Biochemist: This site on an Enterococcus transferase mixes nonpolar side chains on strands and a helix with lysines and exposed backbone. How does a nanobody cover the greasy parts while satisfying the polar ones?

The target is: MGSSERIKIGNNVFIGMKSRILKGVHIGNNVVIGANSLVNKDVSDDCVVAGNLAKVIMSLDEYYKKINNMKNP

The starting nanobody is: QWQLVESGGGLVQAGGSLRLSCTASGFTVAYQMMGWYRQTAGNEREWVALIIVFGKIVYADSVKGRFTISRDNAKNTVYLQMNSLKPEDTAVYYCTAIELEADGELEQYWGQGTPVTVSS

Co-folded model of the target and the binder:
Amino acid sequence: MGSSERIKIGNNVFIGMKSRILKGVHIGNNVVIGANSLVNKDVSDDCVVAGNLAKVIMSLDEYYKKINNMKNP
Amino acid sequence: QWQLVESGGGLVQAGGSLRLSCTASGFTVAYQMMGWYRQTAGNEREWVALIIVFGKIVYADSVKGRFTISRDNAKNTVYLQMNSLKPEDTAVYYCTAIELEADGELEQYWGQGTPVTVSS
Repeated sequence: MGSSERIKIGNNVFIGMKSRILKGVHIGNNVVIGANSLVNKDVSDDCVVAGNLAKVIMSLDEYYKKINNMKNP
Repeated sequence: QWQLVESGGGLVQAGGSLRLSCTASGFTVAYQMMGWYRQTAGNEREWVALIIVFGKIVYADSVKGRFTISRDNAKNTVYLQMNSLKPEDTAVYYCTAIELEADGELEQYWGQGTPVTVSS
């Protein structure tokens, strides 16, 4: 949680189209934010969030597995 | 509404090169996972090259070292440079955009495809 209205964003953060991150939110490292998401809470490292309001929907490792399954079903 | 339009396919002799283009409308390619699949007669579409999250690029083993995917965000266009083409590369090539849904499923959007024929 930030001590001010600033947004803090870690390394390797993918922000999907039309997504919004509210002031004061801290985003960790290696995070994927799905399209059309509203992020109103801090996001931990190595995860994927989506939705309005955004929720953690899987780990980053699970997301890479999902991408691999899409390639090689 | 999202549209993907491929171009640049055609007939080329083995060992030759082609550059495929995919221009997007309704969305910005910089904010999407983008890529190319191909389909031969009687088979499912198979992946060829993808630009996934964090700018990571992956290639199918059969095309590594011969094909290069890139994008030009100013033109909202993704490219597939295909070098050292083989008859086995003959297929219809499809551009795809991939979006993460709120339920955790990946949704793929497709162009109409551009046919590539590589003659021996």

Structural biologist: Every structure and outcome here is computed, and none is measured. Numbering runs sequentially along each chain, not by an antibody scheme.

Biochemist: Binder I52 rests on target Y64, Q32 grazes the target, and K56 has no steady partner. Does Q32->F/I52->D/K56->R enhance binding?

Structural biologist: No, predicted binding is diminished. F32 meets target M17, and D52 and R56 hydrogen-bond to Y64, but contacts with target V32, K71 and N72 are lost. Putting a carboxylate where isoleucine packed may be costly.

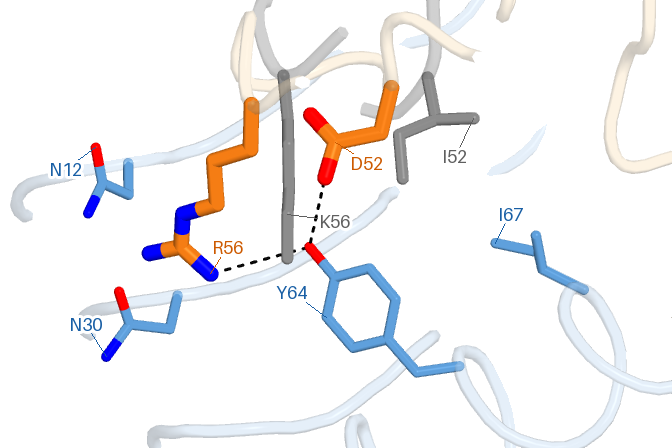
I52->D/K56->R near target Y64 and I67, with old side chains gray, new ones orange and target residues blue. Dashes in these pictures mark polar contacts in a single prediction; the text counts only contacts that most of the models share.

Biochemist: Is I52->V/G104->F/L106->M tighter or looser? Besides the I52 contact, G104's backbone hydrogen-bonds to target K66, and L106 lies against target Y63, K66, I67 and M70.

Structural biologist: Far looser, by prediction. No reliable pose emerges, so contacts cannot tell us which mutation is responsible.

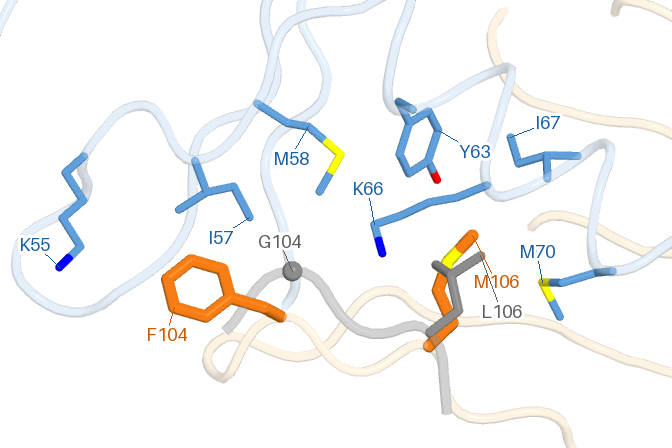
G104->F/L106->M near target Y63, K66, I67 and M70.

Biochemist: M33 touches target I67. Would M33->W strengthen binding?

Structural biologist: No, it is expected to weaken greatly. W33 still touches I67, while binder E99 gains a hydrogen bond and E105 loses its salt bridge. The indole may be too bulky to fit without shifting the interface.

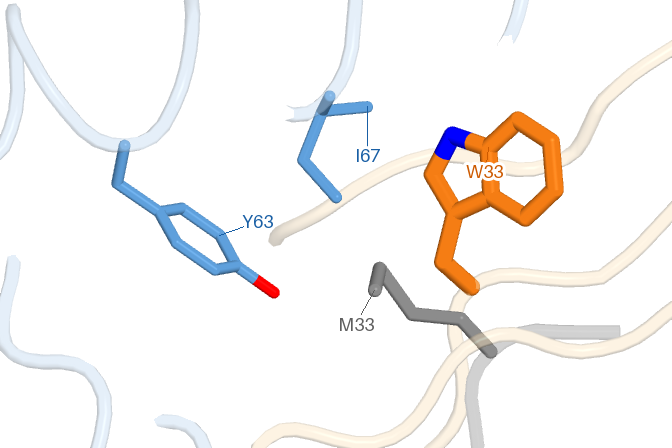
M33->W beside target Y63 and I67.

Biochemist: F54 sits among target N12, V13, F14, N30, V31, V32 and L60. Is binding enhanced by F54->Q?

Structural biologist: No, it is diminished in the model. Q54 touches N30 and hydrogen-bonds to target N12 and Y64, but gives up the nonpolar strand residues. Those bonds apparently cannot replace the ring's packing.

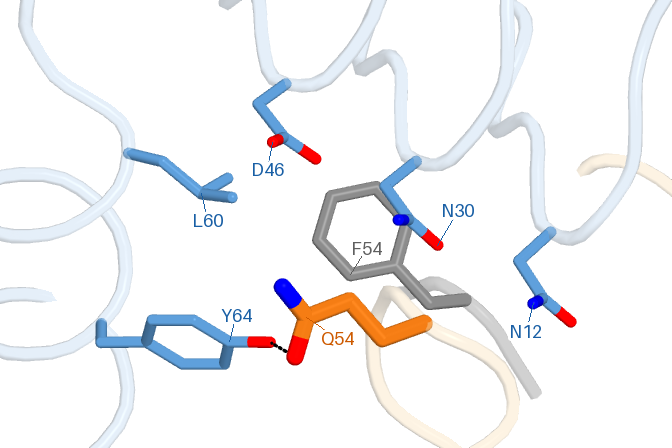
F54->Q near target N12, N30 and Y64, with the old binder laid onto the new pose.

Biochemist: V53 contacts target F14, V32, Y63 and Y64. Is V53->I tighter or looser than the parent?

Structural biologist: Tighter, as predicted, and it becomes the parent. I53 keeps those partners and reaches target I67, so the extra carbon probably fills space between strands and helix.

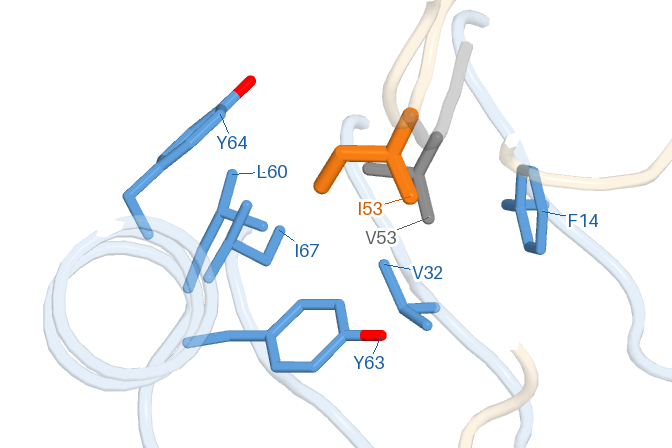
V53->I among target F14, V32, Y63, Y64 and I67.

Biochemist: E105 forms a salt bridge with target K66. Would binding get stronger with E105->D?

Structural biologist: No, predicted binding stays about the same, and we keep the parent. The shorter aspartate hardly reaches K66, suggesting that the bridge contributes little.

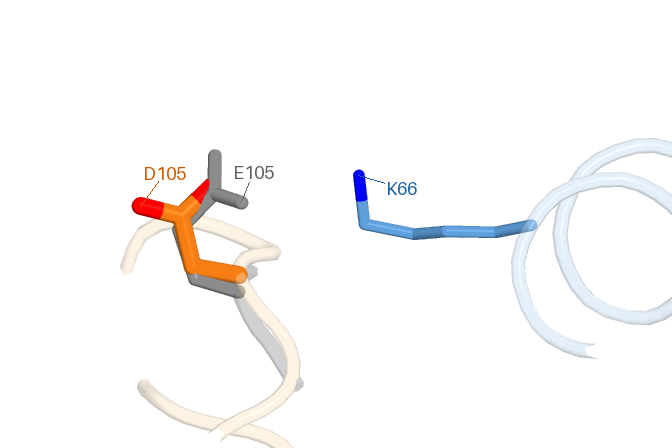
E105->D beside target K66.

Biochemist: L100 lies against target G34 and Y63, and its backbone pairs with target A35. Does L100->H enhance binding?

Structural biologist: No, computed binding falls sharply. H100 keeps the backbone bond, hydrogen-bonds to Y63, and trades G34 for target F14 and V32. Burying a polar ring there probably costs more than the new bond repays.

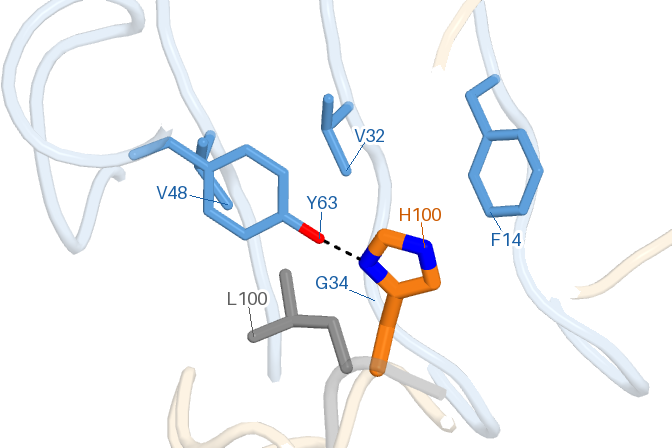
L100->H among target F14, V32, G34 and Y63.

Biochemist: Back to F54 and its broad contact with the strands: is F54->I tighter or looser?

Structural biologist: Much looser in the prediction. I54 retains only target N12 and F14, and neighbouring I53 loses much of its packing. Hydrophobicity without the ring's shape seems insufficient.

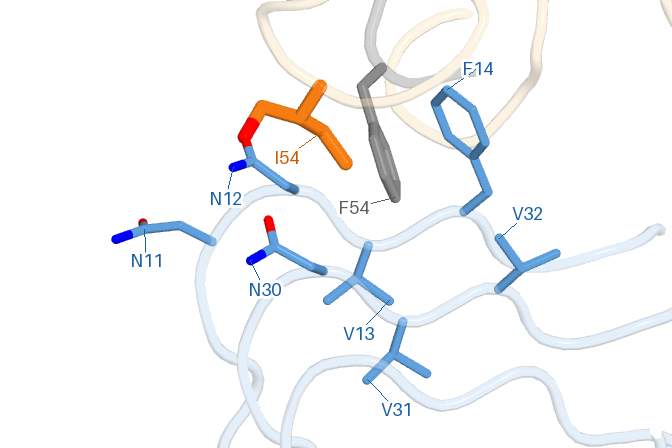
F54->I near target N12, F14, N30 and V32.

Biochemist: Would Q32->R/L100->K/G104->D strengthen binding? Q32 skims target F14 and M17, L100 meets target G34, A35 and Y63, and G104 bonds to target K66.

Structural biologist: No, it is predicted to weaken greatly, with no dependable pose. Charge in L100's nonpolar surroundings is one suspect, but this mutant doesn't isolate it.

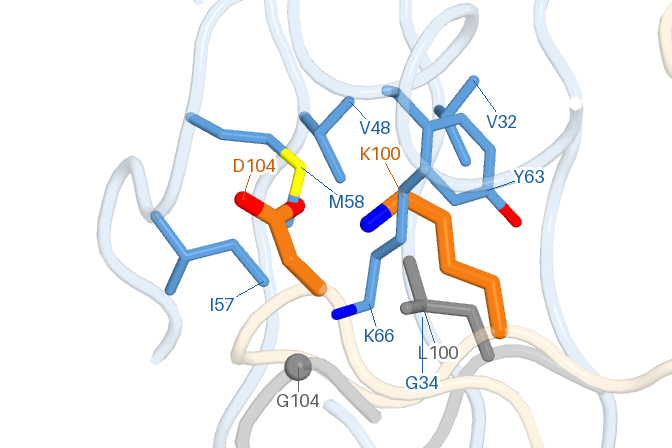
L100->K/G104->D near target G34, Y63 and K66, with the mutant laid onto the earlier design's pose.

Biochemist: V58 brushes target K71, E105 pairs with target K66, and E107 has no lasting contact. Does V58->I/E105->R/E107->K enhance binding?

Structural biologist: Yes, modelled binding is enhanced, and all three carry forward. I58 settles against K71, and binder W47 regains a hydrogen bond to target N72, though I53 loses target I67. Neither R105 nor K107 holds the target steadily. Better packing or altered charge could be responsible.

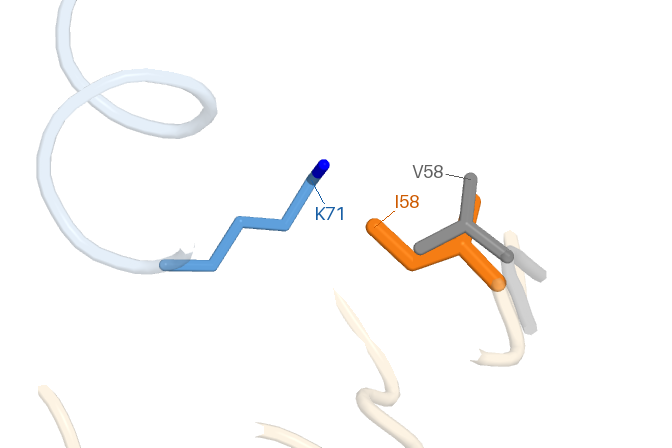
V58->I beside target K71.

Biochemist: I53 now touches target F14, V32, Y63 and Y64. Is I53->T tighter or looser?

Structural biologist: Looser, the prediction says. T53 keeps all but Y64, and its hydroxyl is probably poorly satisfied among these nonpolar groups.

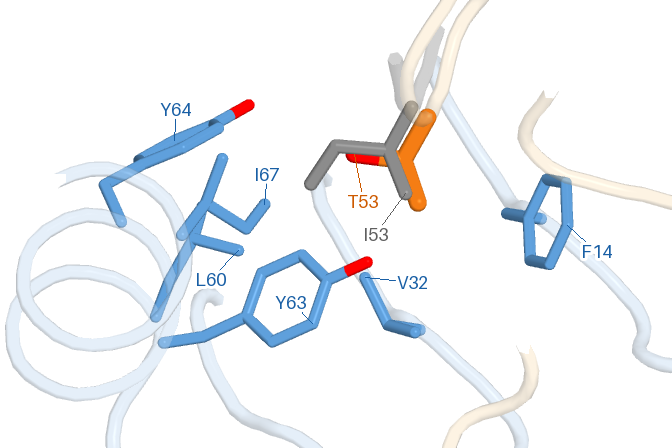
I53->T among target F14, V32, Y63 and Y64.

Biochemist: Would replacing M33, against target I67, through M33->P strengthen binding?

Structural biologist: No, a large weakening is predicted. P33 still touches I67, but binder contacts with target G34, A35 and N72 slip. Proline may distort the backbone supporting the loops.

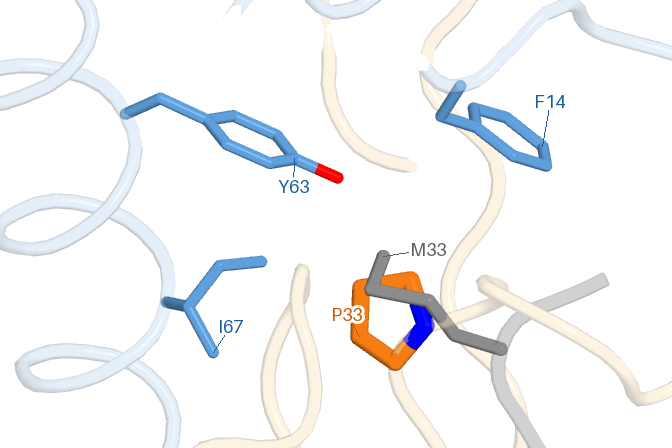
M33->P near target F14, Y63 and I67.

Biochemist: Q32 only grazes target F14 and M17. Does Q32->F alone enhance binding?

Structural biologist: Yes, predicted binding is enhanced, and this is the new parent. F32 rests on M17, plausibly a favorable pairing of ring and methionine. That suggests its companion mutations caused the first mutant's loss, although the parent differs.

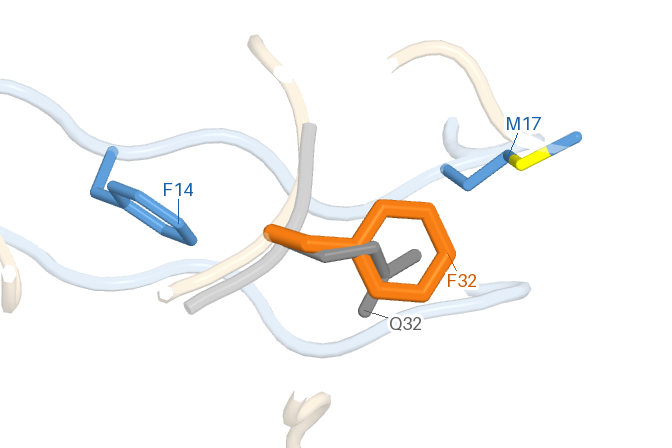
Q32->F beside target F14 and M17.

Biochemist: Is F54->L, in the ring's seat on the strands and target L60, tighter or looser?

Structural biologist: Far looser, as computed. L54 loses target N30 and V31, while binder G104 and L106 each lose a helix contact. Leucine apparently cannot match a broad, flat ring.

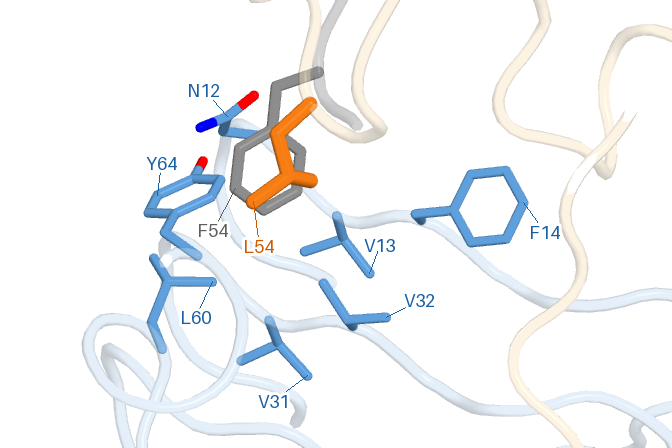
F54->L among target N12, V13, F14, V32 and L60.

Biochemist: I53 still meets target F14, V32, Y63 and Y64. Would reverting with I53->V strengthen binding?

Structural biologist: No, expected binding stays about level, so I53 remains. Valine loses Y64 just as threonine does, which points to polarity as threonine's problem. Isoleucine's earlier advantage may have faded along with its contact to target I67.

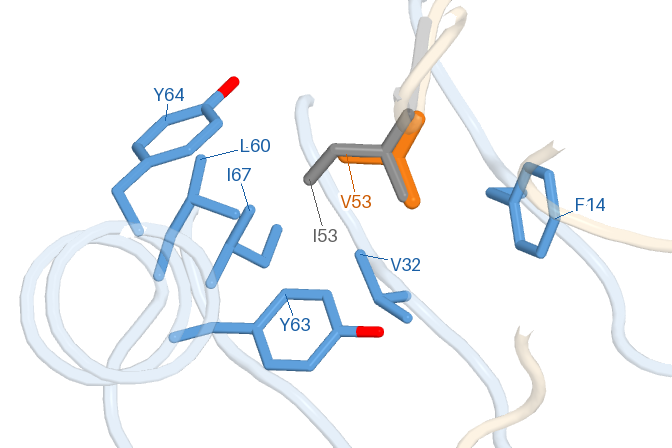
I53->V among target F14, V32, Y63 and Y64.

Biochemist: Does M33->D, again at the contact with target I67, enhance binding?

Structural biologist: No, it is greatly diminished in the model. D33 exchanges that packing for a hydrogen bond to target Y63, and G104 releases target K66. Stripping water from the carboxylate probably outweighs the contacts gained elsewhere.

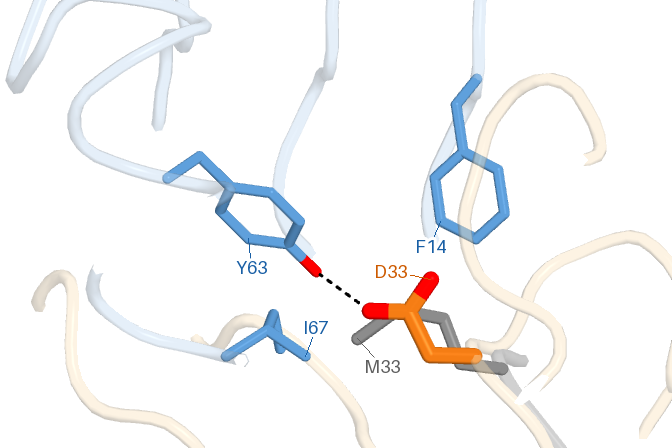
M33->D near target F14, Y63 and I67.

Biochemist: F54 covers the strands, L100 meets target G34, A35, I57 and Y63, and A102 skims target A50 and G51. Is F54->V/L100->S/A102->L tighter or looser?

Structural biologist: Much looser by prediction, and the pose is uncertain. Shrinking two well-packed side chains is a likely cause, though the effects can't be separated.

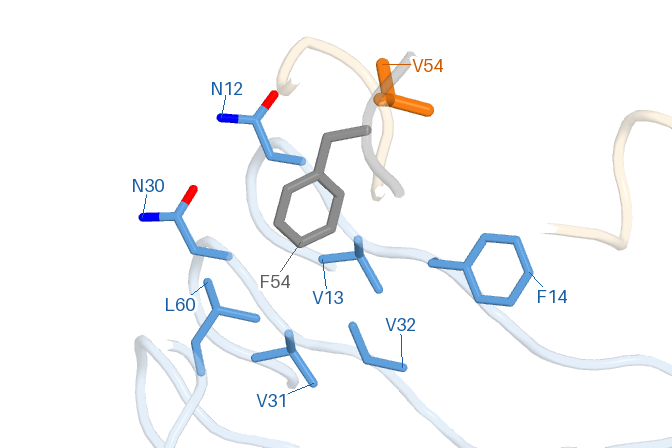
F54->V near target F14, V32 and L60.

Biochemist: A30 brushes target F14, L50 leans on target K71, and I52 on target Y64. Would A30->E/L50->M/I52->M strengthen binding?

Structural biologist: No, it is expected to weaken. E30 stays marginal, M50 keeps K71, and M52 moves to target I67. Binder A102 gains backbone bonds while G104 loses its own. These mixed changes don't clearly explain the result.

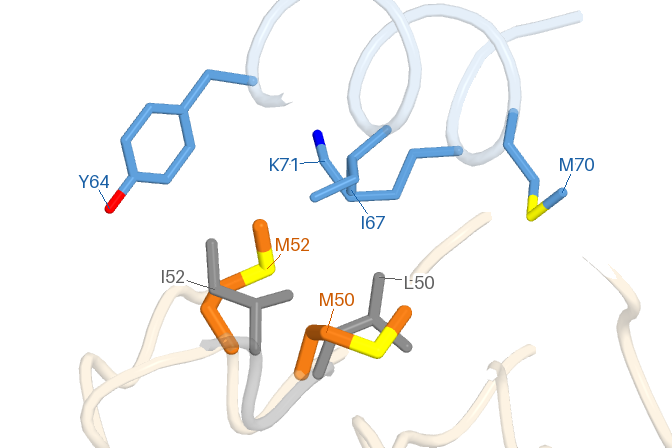
L50->M/I52->M near target Y64, I67 and K71.

Biochemist: Is binding enhanced by M33->D/I53->N/I57->L? M33 touches target I67, I53 bridges strands and helix, and binder I57 has no steady partner.

Structural biologist: No, predicted binding drops steeply. D33 bonds to target Y63, N53 scarcely engages its pocket, and L57 stays uninvolved. Two polar replacements in a greasy region probably explain it.

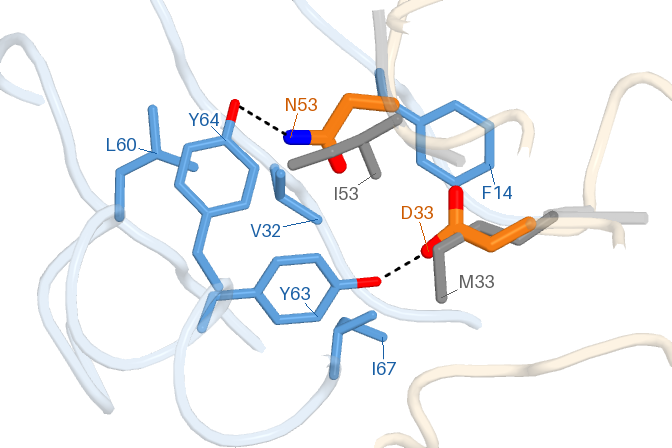
M33->D/I53->N near target F14, V32, Y63, Y64 and I67.

Biochemist: Which design ranks best overall?

Structural biologist: The one carrying Q32->F/V53->I/V58->I/E105->R/E107->K. It is predicted to bind far better than the start, with a confidently modelled interface.

Its sequence is: QWQLVESGGGLVQAGGSLRLSCTASGFTVAYFMMGWYRQTAGNEREWVALIIIFGKIIYADSVKGRFTISRDNAKNTVYLQMNSLKPEDTAVYYCTAIELEADGRLKQYWGQGTPVTVSS

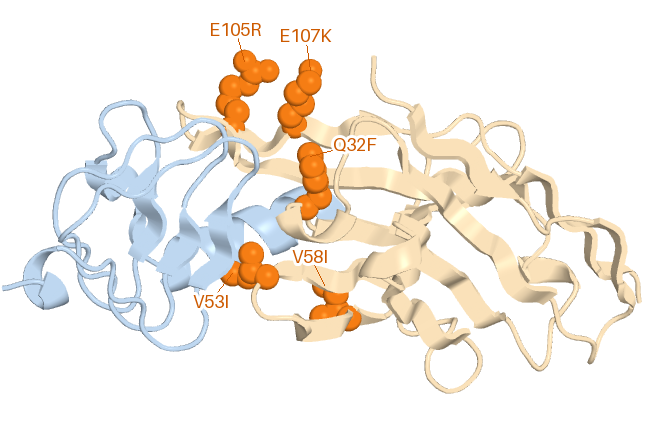
The final complex, with the target pale blue, the binder pale orange and side chains differing from the start as orange spheres.

Biochemist: So what does this target want from a binder?

Structural biologist: The predictions favor closely fitted nonpolar side chains. On the binder, that means phenylalanine at 54 across the strands, isoleucine at 53 (or valine, depending on context), leucine at 100 against target Y63, methionine at 33 against target I67, and phenylalanine at 32 on target M17. Binder I52, G104 and L106 line the helix, and W47, L50 and I58 surround target K71, though their individual contributions are unresolved.

The salt bridge from binder 105 appears dispensable. The predictions disfavor replacing the ring at 54, even with leucine or isoleucine, putting tryptophan or proline at 33, and introducing polar groups at 33, 53, 54 or 100, even where they add a hydrogen bond.